# Side-chain replacements in a minibinder against a putative pre-16S rRNA nuclease

Target, from a Gammaproteobacteria bacterium: MKSRERILGFDFGTARIGIAVGNTITCTAQPLAVVASGTGGPDWPGIEKIIGQWNPRTLIVGLPISLCGDETPSSEKARRFARQLGNRTGLEVQLVDERLTTREATDIIARNTASGMNGRRNPPPVDSVAAQLILETYFEEFGDPACA

Starting minibinder: SAALRREVRRLARRIRYHVLRLMREVYDEGGDPEFSAFLRGAFGKAQAIANILANQEPSDEELRRYRGALEELFDELKAAAAEYRRRRQ

Backbone model:
């Protein structure tokens, strides 16, 4: 996959950040990684290493909204993360709001994800799957119609 | 119709996204077995419908049934999340 076809998606959380990789030609996304975001802030060396490995053209950050449709303190933290990400990488960063429904979108072929979390007490992969869903939202709202 | 299919797919994705973030919240806050079990079930149901949409061409009647099931699931998710947060207070 050529670097100009790759994007990375980020699901920001105060403890962990989920990362997914997307292919803009096929409009598909896969979970990629989870990095720390503890009291010292995001694991920027880890994030920058992943960006260097995948060389994406665009970075996508999810904007978390409450179940009632309102912005929350988590929304503001995600916006701050997106600013930091753009400043550090020099790459285009877009926020994706799961409520976006105003743009025509093409159908996106969803991959089957493995069911359930296993019984181990490792950090759950849910963060990277959440990042995958953010990229699927991006593809539906902004993807090439030919991806249909 | 294509519009109805998109609507159902978006709703299934929206539910899965919120479930995953709630799972993280619950895990970070020390766990809640009943709410975690609900969340796993909700994710599985929404995922199953998303898989059907990805692999099949449901009729509009089928799509309306899926939409209804997902709307009910979303209402249940809101109620369960509110109850969980109340217990945390």
């Amino acid at each position: 996959m050529k670097s100009r076809e790759r994007i990375l998606g980020f699901d920001f959380g105060t403890a962990r950040i989920g990362i997914a990789v997307g292919n803009t030609i096929t409009c598909t996304a896969q979970p990629l990684a989870v990095v720390a975001s503890g009291t010292g802030g995001p694991d920027w060396p880890g994030i920058e290493k992943i960006i260097g490995q995948w060389n994406p053209r665009t970075l996508i950050v999810g904007l978390p909204i409450s179940l009632c449709g309102d912005e929350t303190p988590s929304s503001e933290k995600a916006r701050r993360f997106a600013r930091q990400l753009g400043n550090r990488t020099g790459l285009e960063v877009q926020l994706v709001d799961e409520r976006l429904t105003t743009r025509e979108a093409t159908d996106i072929i969803a991959r089957n994800t493995a069911s359930g979390m296993n019984g181990r007490r490792n950090p759950p992969p849910v963060d990277s799957v959440a990042a995958q869903l953010i990229l699927e939202t991006y593809f539906e709202e902004f993807g090439d119609p030919a991806c249909a | 119709s294509a519009a109805l299919r998109r609507e159902v797919r978006r709703l299934a994705r929206r539910i899965r996204y919120h479930v995953l973030r709630l799972m993280r919240e619950v895990y970070d806050e020390g766990g809640d077995p009943e709410f975690s079990a609900f969340l796993r079930g909700a994710f599985g149901k929404a995922q199953a419908i998303a898989n059907i949409l990805a692999n099949q061409e449901p009729s509009d009647e089928e799509l309306r049934r899926y939409r209804g099931a997902l709307e009910e699931l979303f209402d249940e998710l809101k109620a369960a999340a509110a109850e969980y947060r109340r217990r945390r207070q």

The 89-residue binder met the nuclease mainly through helix 1. The target site combined acidic residues (Asp11, Glu98, Asp127, Glu140) with a nonpolar helical face (Val126, Val129, Ala130, Leu133, Ile134), while target Leu67 lay against binder helix 3.

All structures and binding effects were predicted from computer models, not measured. Each round started from the best design so far, the reference, and only improvements were carried forward.

## Round 1: phenylalanine in place of Arg9, arginine in place of Tyr27

Against the target, this helix 1 variant was predicted to perform better than the starting design, and it became the reference. Position 9 lost its salt bridge to target Glu140. Where Tyr27 had grazed target Arg16, Arg27 lay against it despite their like charges and formed a salt bridge with target Asp127. This round alone could not apportion the credit.

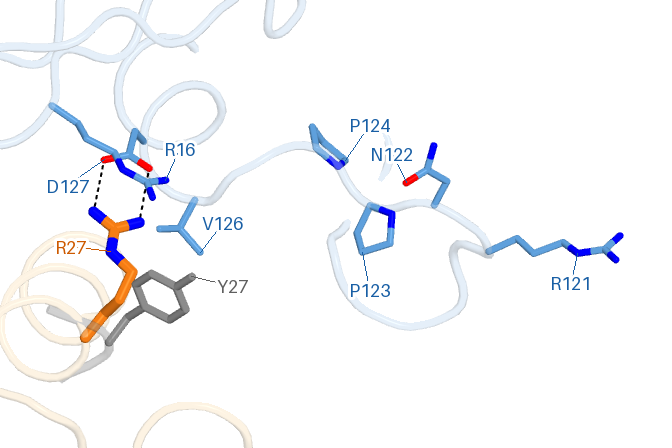
Arginine (orange) in place of Tyr27 (gray), with target residues including Arg16 and Asp127 in blue. Dashes in these pictures mark polar contacts in a single prediction; the text follows the consensus of the predictions, so the two can differ.

## Round 2: lysine in place of Arg24

Upon this helix 1 replacement, the complex was predicted to form far more readily, and Lys24 was kept. Lysine preserved the salt bridges to target Asp11 and Asp127 but lost arginine's hydrogen bonds to the target backbone. Its compact charged group may have fitted better between the carboxylates.

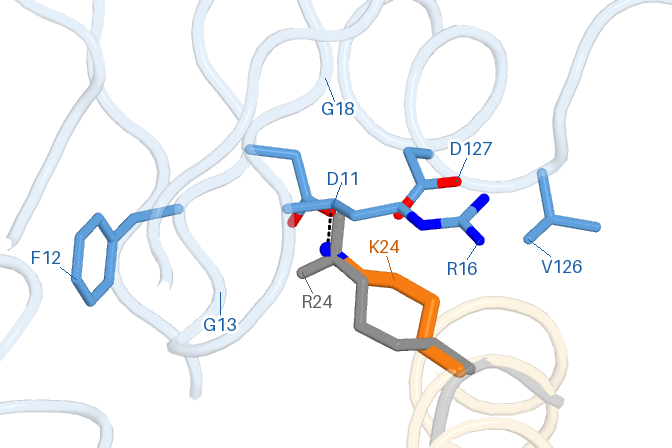
Lysine in place of Arg24, near target Asp11, Phe12 and Asp127.

## Round 3: tyrosine in place of Arg10, phenylalanine in place of Arg13

When it came to this helix 1 pair, modelled binding got much worse. Both arginines had formed salt bridges with target Glu140, and Arg13 had hydrogen-bonded to target Thr137. The rings found packing, and Tyr10 a hydrogen bond to target Glu141, but these apparently could not replace the charge pairing.

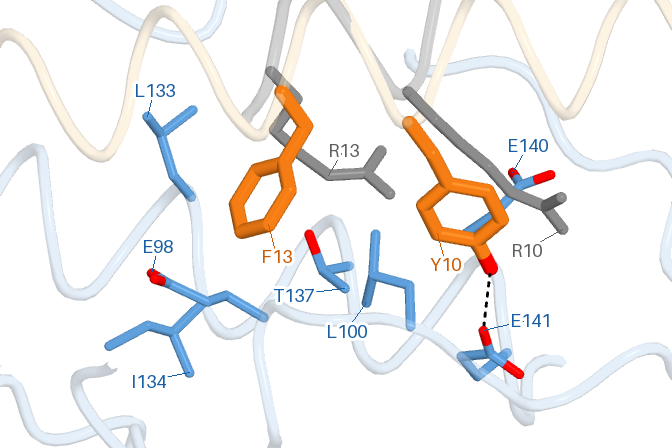
Tyrosine and phenylalanine in place of Arg10 and Arg13, near target Thr137 and Glu140.

## Round 4: lysine in place of Phe9

This variant's predicted binding was judged far worse than the reference's. Phe9 had rested on target Ile109, whereas lysine lay against Ala110. A charge may suit this nonpolar patch poorly, though the contacts hardly explained so large a loss.

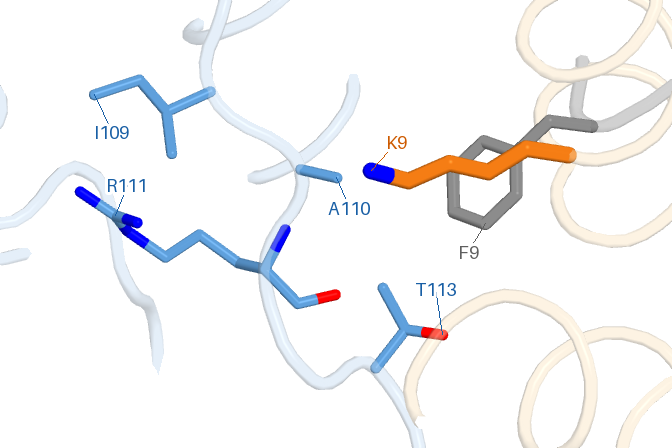
Lysine in place of Phe9, near target Ile109 and Ala110.

## Round 5: alanine in place of Leu20

Computed engagement of the target intensified, and Ala20 joined the reference. From helix 1, leucine had reached target Val126, Val129, Ala130 and Leu133, while alanine touched only Ala130. However, binder Tyr17 now met target Leu133, and binder Phe43 met target Val129, suggesting that the smaller side chain let its neighbours settle in.

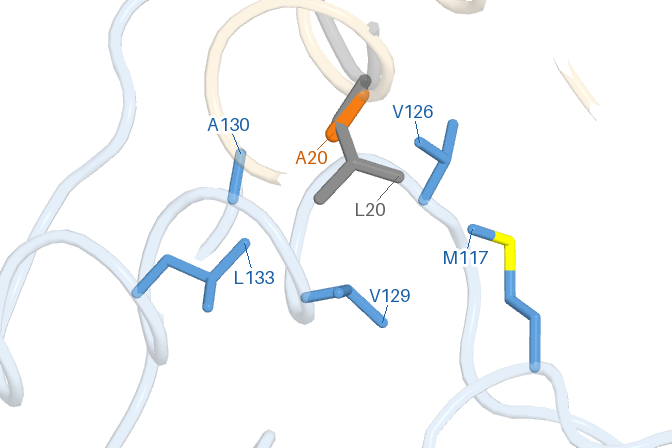
Alanine in place of Leu20, facing target Val126, Val129, Ala130 and Leu133.

## Round 6: isoleucine in place of Tyr17, aspartate in place of Lys78

After these replacements, the binder was expected to bind far more loosely. Tyr17 in helix 1 had lain against target Glu98, Leu133 and Ile134, and Lys78 in helix 3 against target Leu67. The variant could not be placed reliably, so its contacts were unknown, and neither replacement could be singled out.

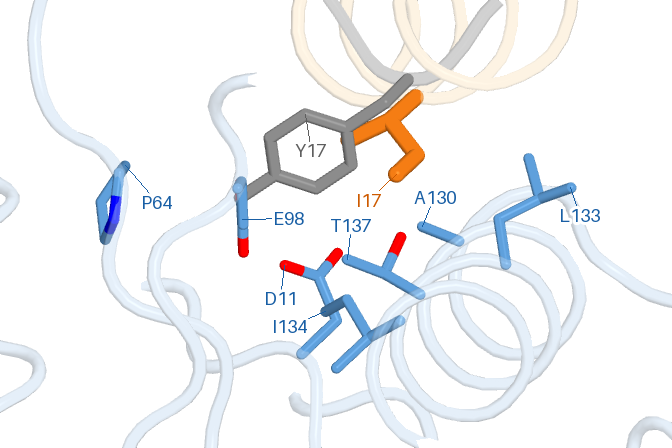
Isoleucine in place of Tyr17, with target Glu98, Leu133 and Ile134.

## Round 7: arginine in place of Lys24

Against the target, this reversal was predicted to perform worse than the reference. Arginine kept the salt bridges to target Asp11 and Asp127 and added a hydrogen bond to the backbone of target Phe12. As in round 2, fit seemed to matter more than extra hydrogen bonding.

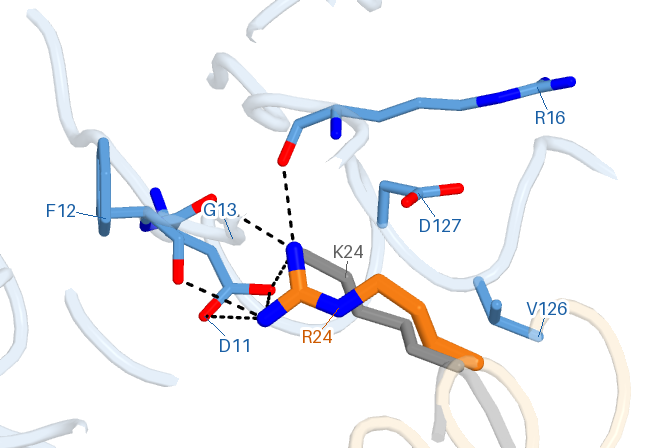
Arginine in place of Lys24, near target Asp11, Phe12 and Asp127.

## Round 8: isoleucine in place of Phe9

Upon this replacement, the modelled complex formed less readily. Both side chains only brushed the target loop around Ile109, and binder Arg6 lost its packing against target Asp107. Nonpolar character alone was apparently insufficient, but such light contacts left the preference for phenylalanine unexplained.

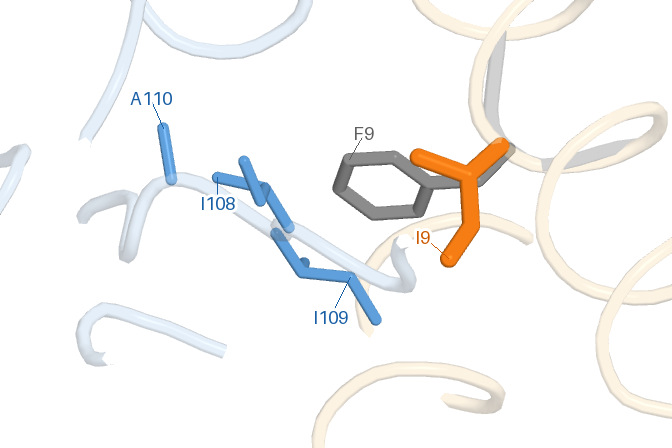
Isoleucine in place of Phe9, beside target Ile108, Ile109 and Ala110.

## Round 9: tryptophan in place of Phe74

With this helix 3 replacement, predicted binding stayed about where it was, and Phe74 remained. Either ring rested on target Leu67, and the larger one found no new partner.

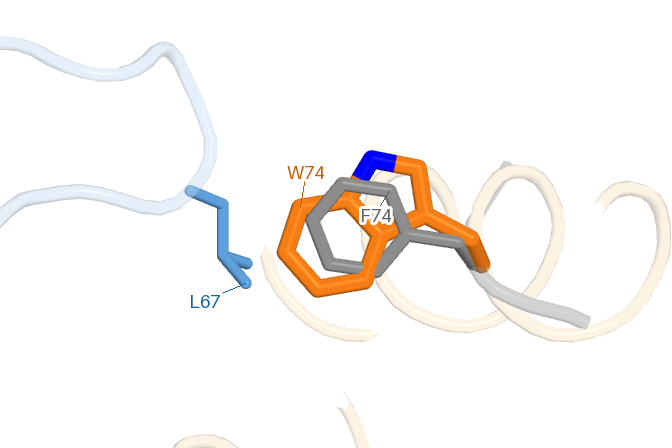
Tryptophan in place of Phe74, beside target Leu67.

## Round 10: arginine in place of Tyr17, aspartate in place of Gln47

Set against the reference, this variant's computed binding was judged far worse. Gln47 in helix 2 had only skimmed target Thr113, Ala114 and Gly116, whereas Tyr17 had been well packed. No trustworthy arrangement of the complex emerged. Losing Tyr17, as in round 6, was a plausible cause, but was never tested alone.

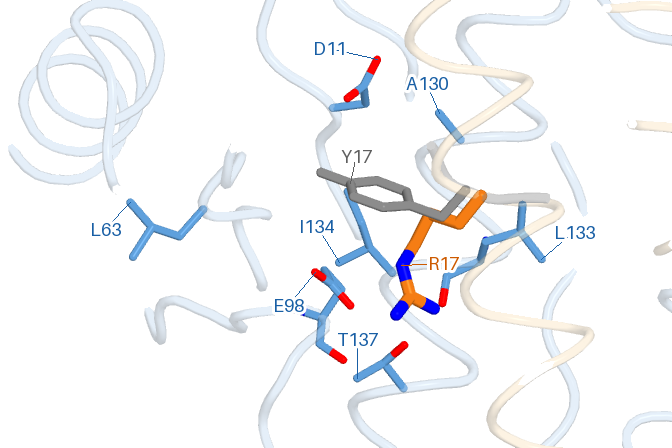
Arginine in place of Tyr17, overlaid on the earlier design's pose near target Glu98, Leu133 and Ile134.

## Round 11: histidine in place of Arg10

Predicted engagement of the target persisted essentially unchanged, and Arg10 stayed. Histidine kept the contact with target Thr101 but lost the salt bridge to Glu140, against which binder Arg13 now packed. That bridge thus seemed dispensable, hinting that round 3 suffered from losing Arg13 or introducing Tyr10.

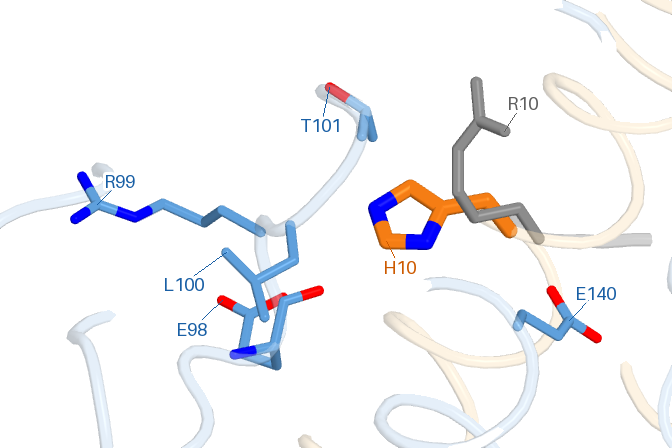
Histidine in place of Arg10, near target Thr101 and Glu140.

## Round 12: tyrosine in place of Arg27

After this reversal, the binder was expected to hold far more loosely. The salt bridge to target Asp127 vanished, and tyrosine scarcely reached target Arg16. Binder Asp28 paired with that arginine again, evidently without compensating. This isolated Arg27 as a valuable part of round 1.

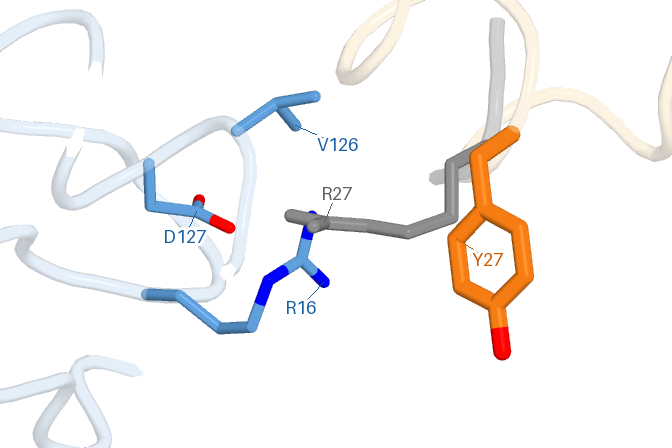
Tyrosine in place of Arg27, near target Arg16 and Asp127.

## Round 13: phenylalanine in place of Lys78

This variant was predicted to perform on par with the reference and was not adopted. Phenylalanine kept lysine's contact with target Leu67 and also reached Cys68, suggesting that neither the positive charge nor the added packing was decisive.

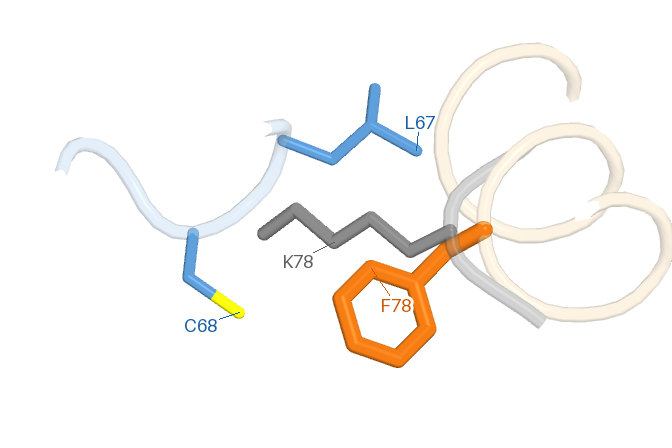
Phenylalanine in place of Lys78, beside target Leu67 and Cys68.

## Round 14: tryptophan in place of Arg27

Upon this replacement, the complex was predicted to form far less readily. Like tyrosine, tryptophan only grazed target Arg16 and offered no salt bridge to target Asp127. Aromatic bulk appeared to be no substitute for a long, positive side chain.

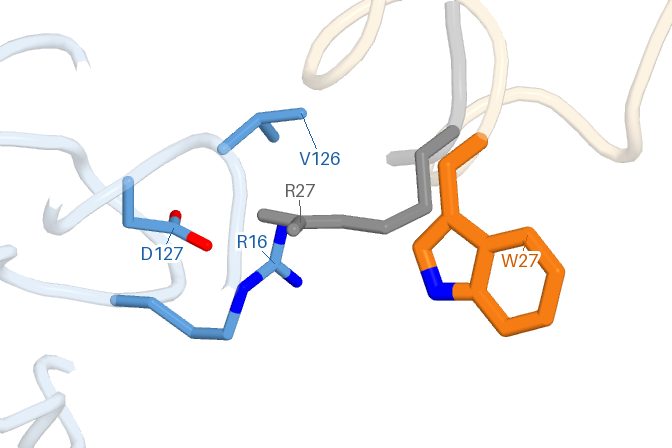
Tryptophan in place of Arg27, near target Arg16, Val126 and Asp127.

## Round 15: valine in place of His18

When it came to this helix 1 replacement, computed binding got much worse. Histidine had touched target Leu67 and hydrogen-bonded to target Glu98, while valine retained only Leu67. Binder Arg6, Arg10 and Lys24 also lost contacts, so the link to Glu98 may have helped seat the whole helix.

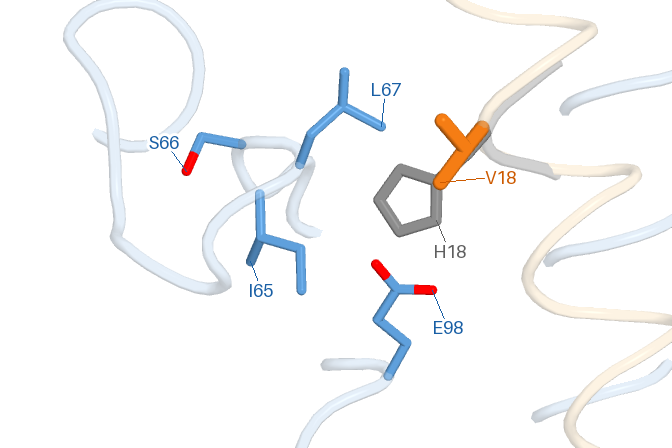
Valine in place of His18, near target Leu67 and Glu98.

## Round 16: phenylalanine in place of Arg14

Compared with the reference, this helix 1 variant's predicted binding was judged worse. Phenylalanine still lay against target Glu98 but could not form arginine's salt bridge, and binder His18 lost its hydrogen bond there too. Depriving that carboxylate of polar partners probably accounted for the loss.

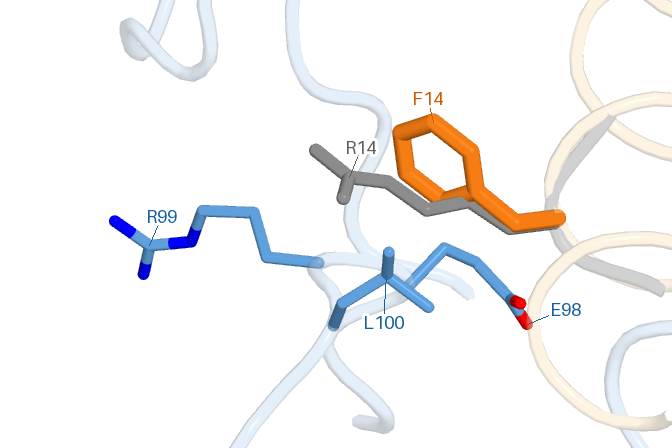
Phenylalanine in place of Arg14, near target Glu98, Arg99 and Leu100.

## The resulting design

The best design came from round 5 and carried Phe9, Ala20, Lys24 and Arg27. It was predicted to bind far better than the starting design, with a confidently modelled interface.

Final sequence: SAALRREVFRLARRIRYHVARLMKEVRDEGGDPEFSAFLRGAFGKAQAIANILANQEPSDEELRRYRGALEELFDELKAAAAEYRRRRQ

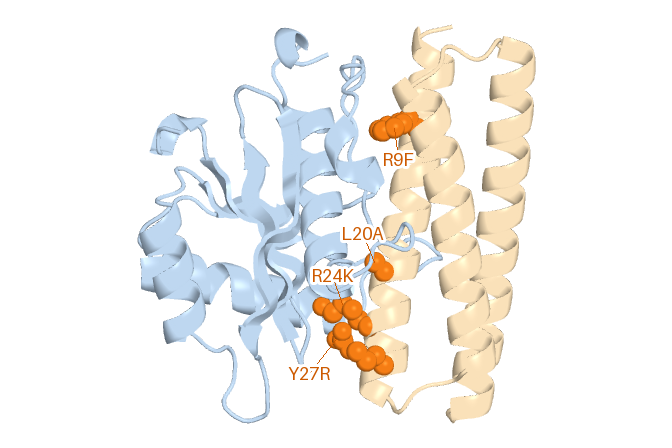
The final complex, with the target pale blue, the binder pale orange and the replaced side chains as orange spheres.

## What this target wants from a binder

The predictions favored a helix 1 that met the target's acidic residues with positive or polar side chains. Lysine suited position 24, between target Asp11 and Asp127, and arginine suited position 27, beside Asp127. Binder Arg14 and His18 served target Glu98. Binder Arg13, paired with target Glu140, and binder Tyr17, against target Leu133 and Ile134, also looked important, although both were changed only in double replacements.

Elsewhere on the binder, the models preferred a small alanine to leucine at 20, and phenylalanine to lysine or isoleucine at 9. They tolerated histidine at 10, tryptophan at 74 and phenylalanine at 78 without gain. They argued against aromatic rings at 14 or 27, valine at 18 and arginine at 24, and against assuming that more contacts mean tighter predicted binding.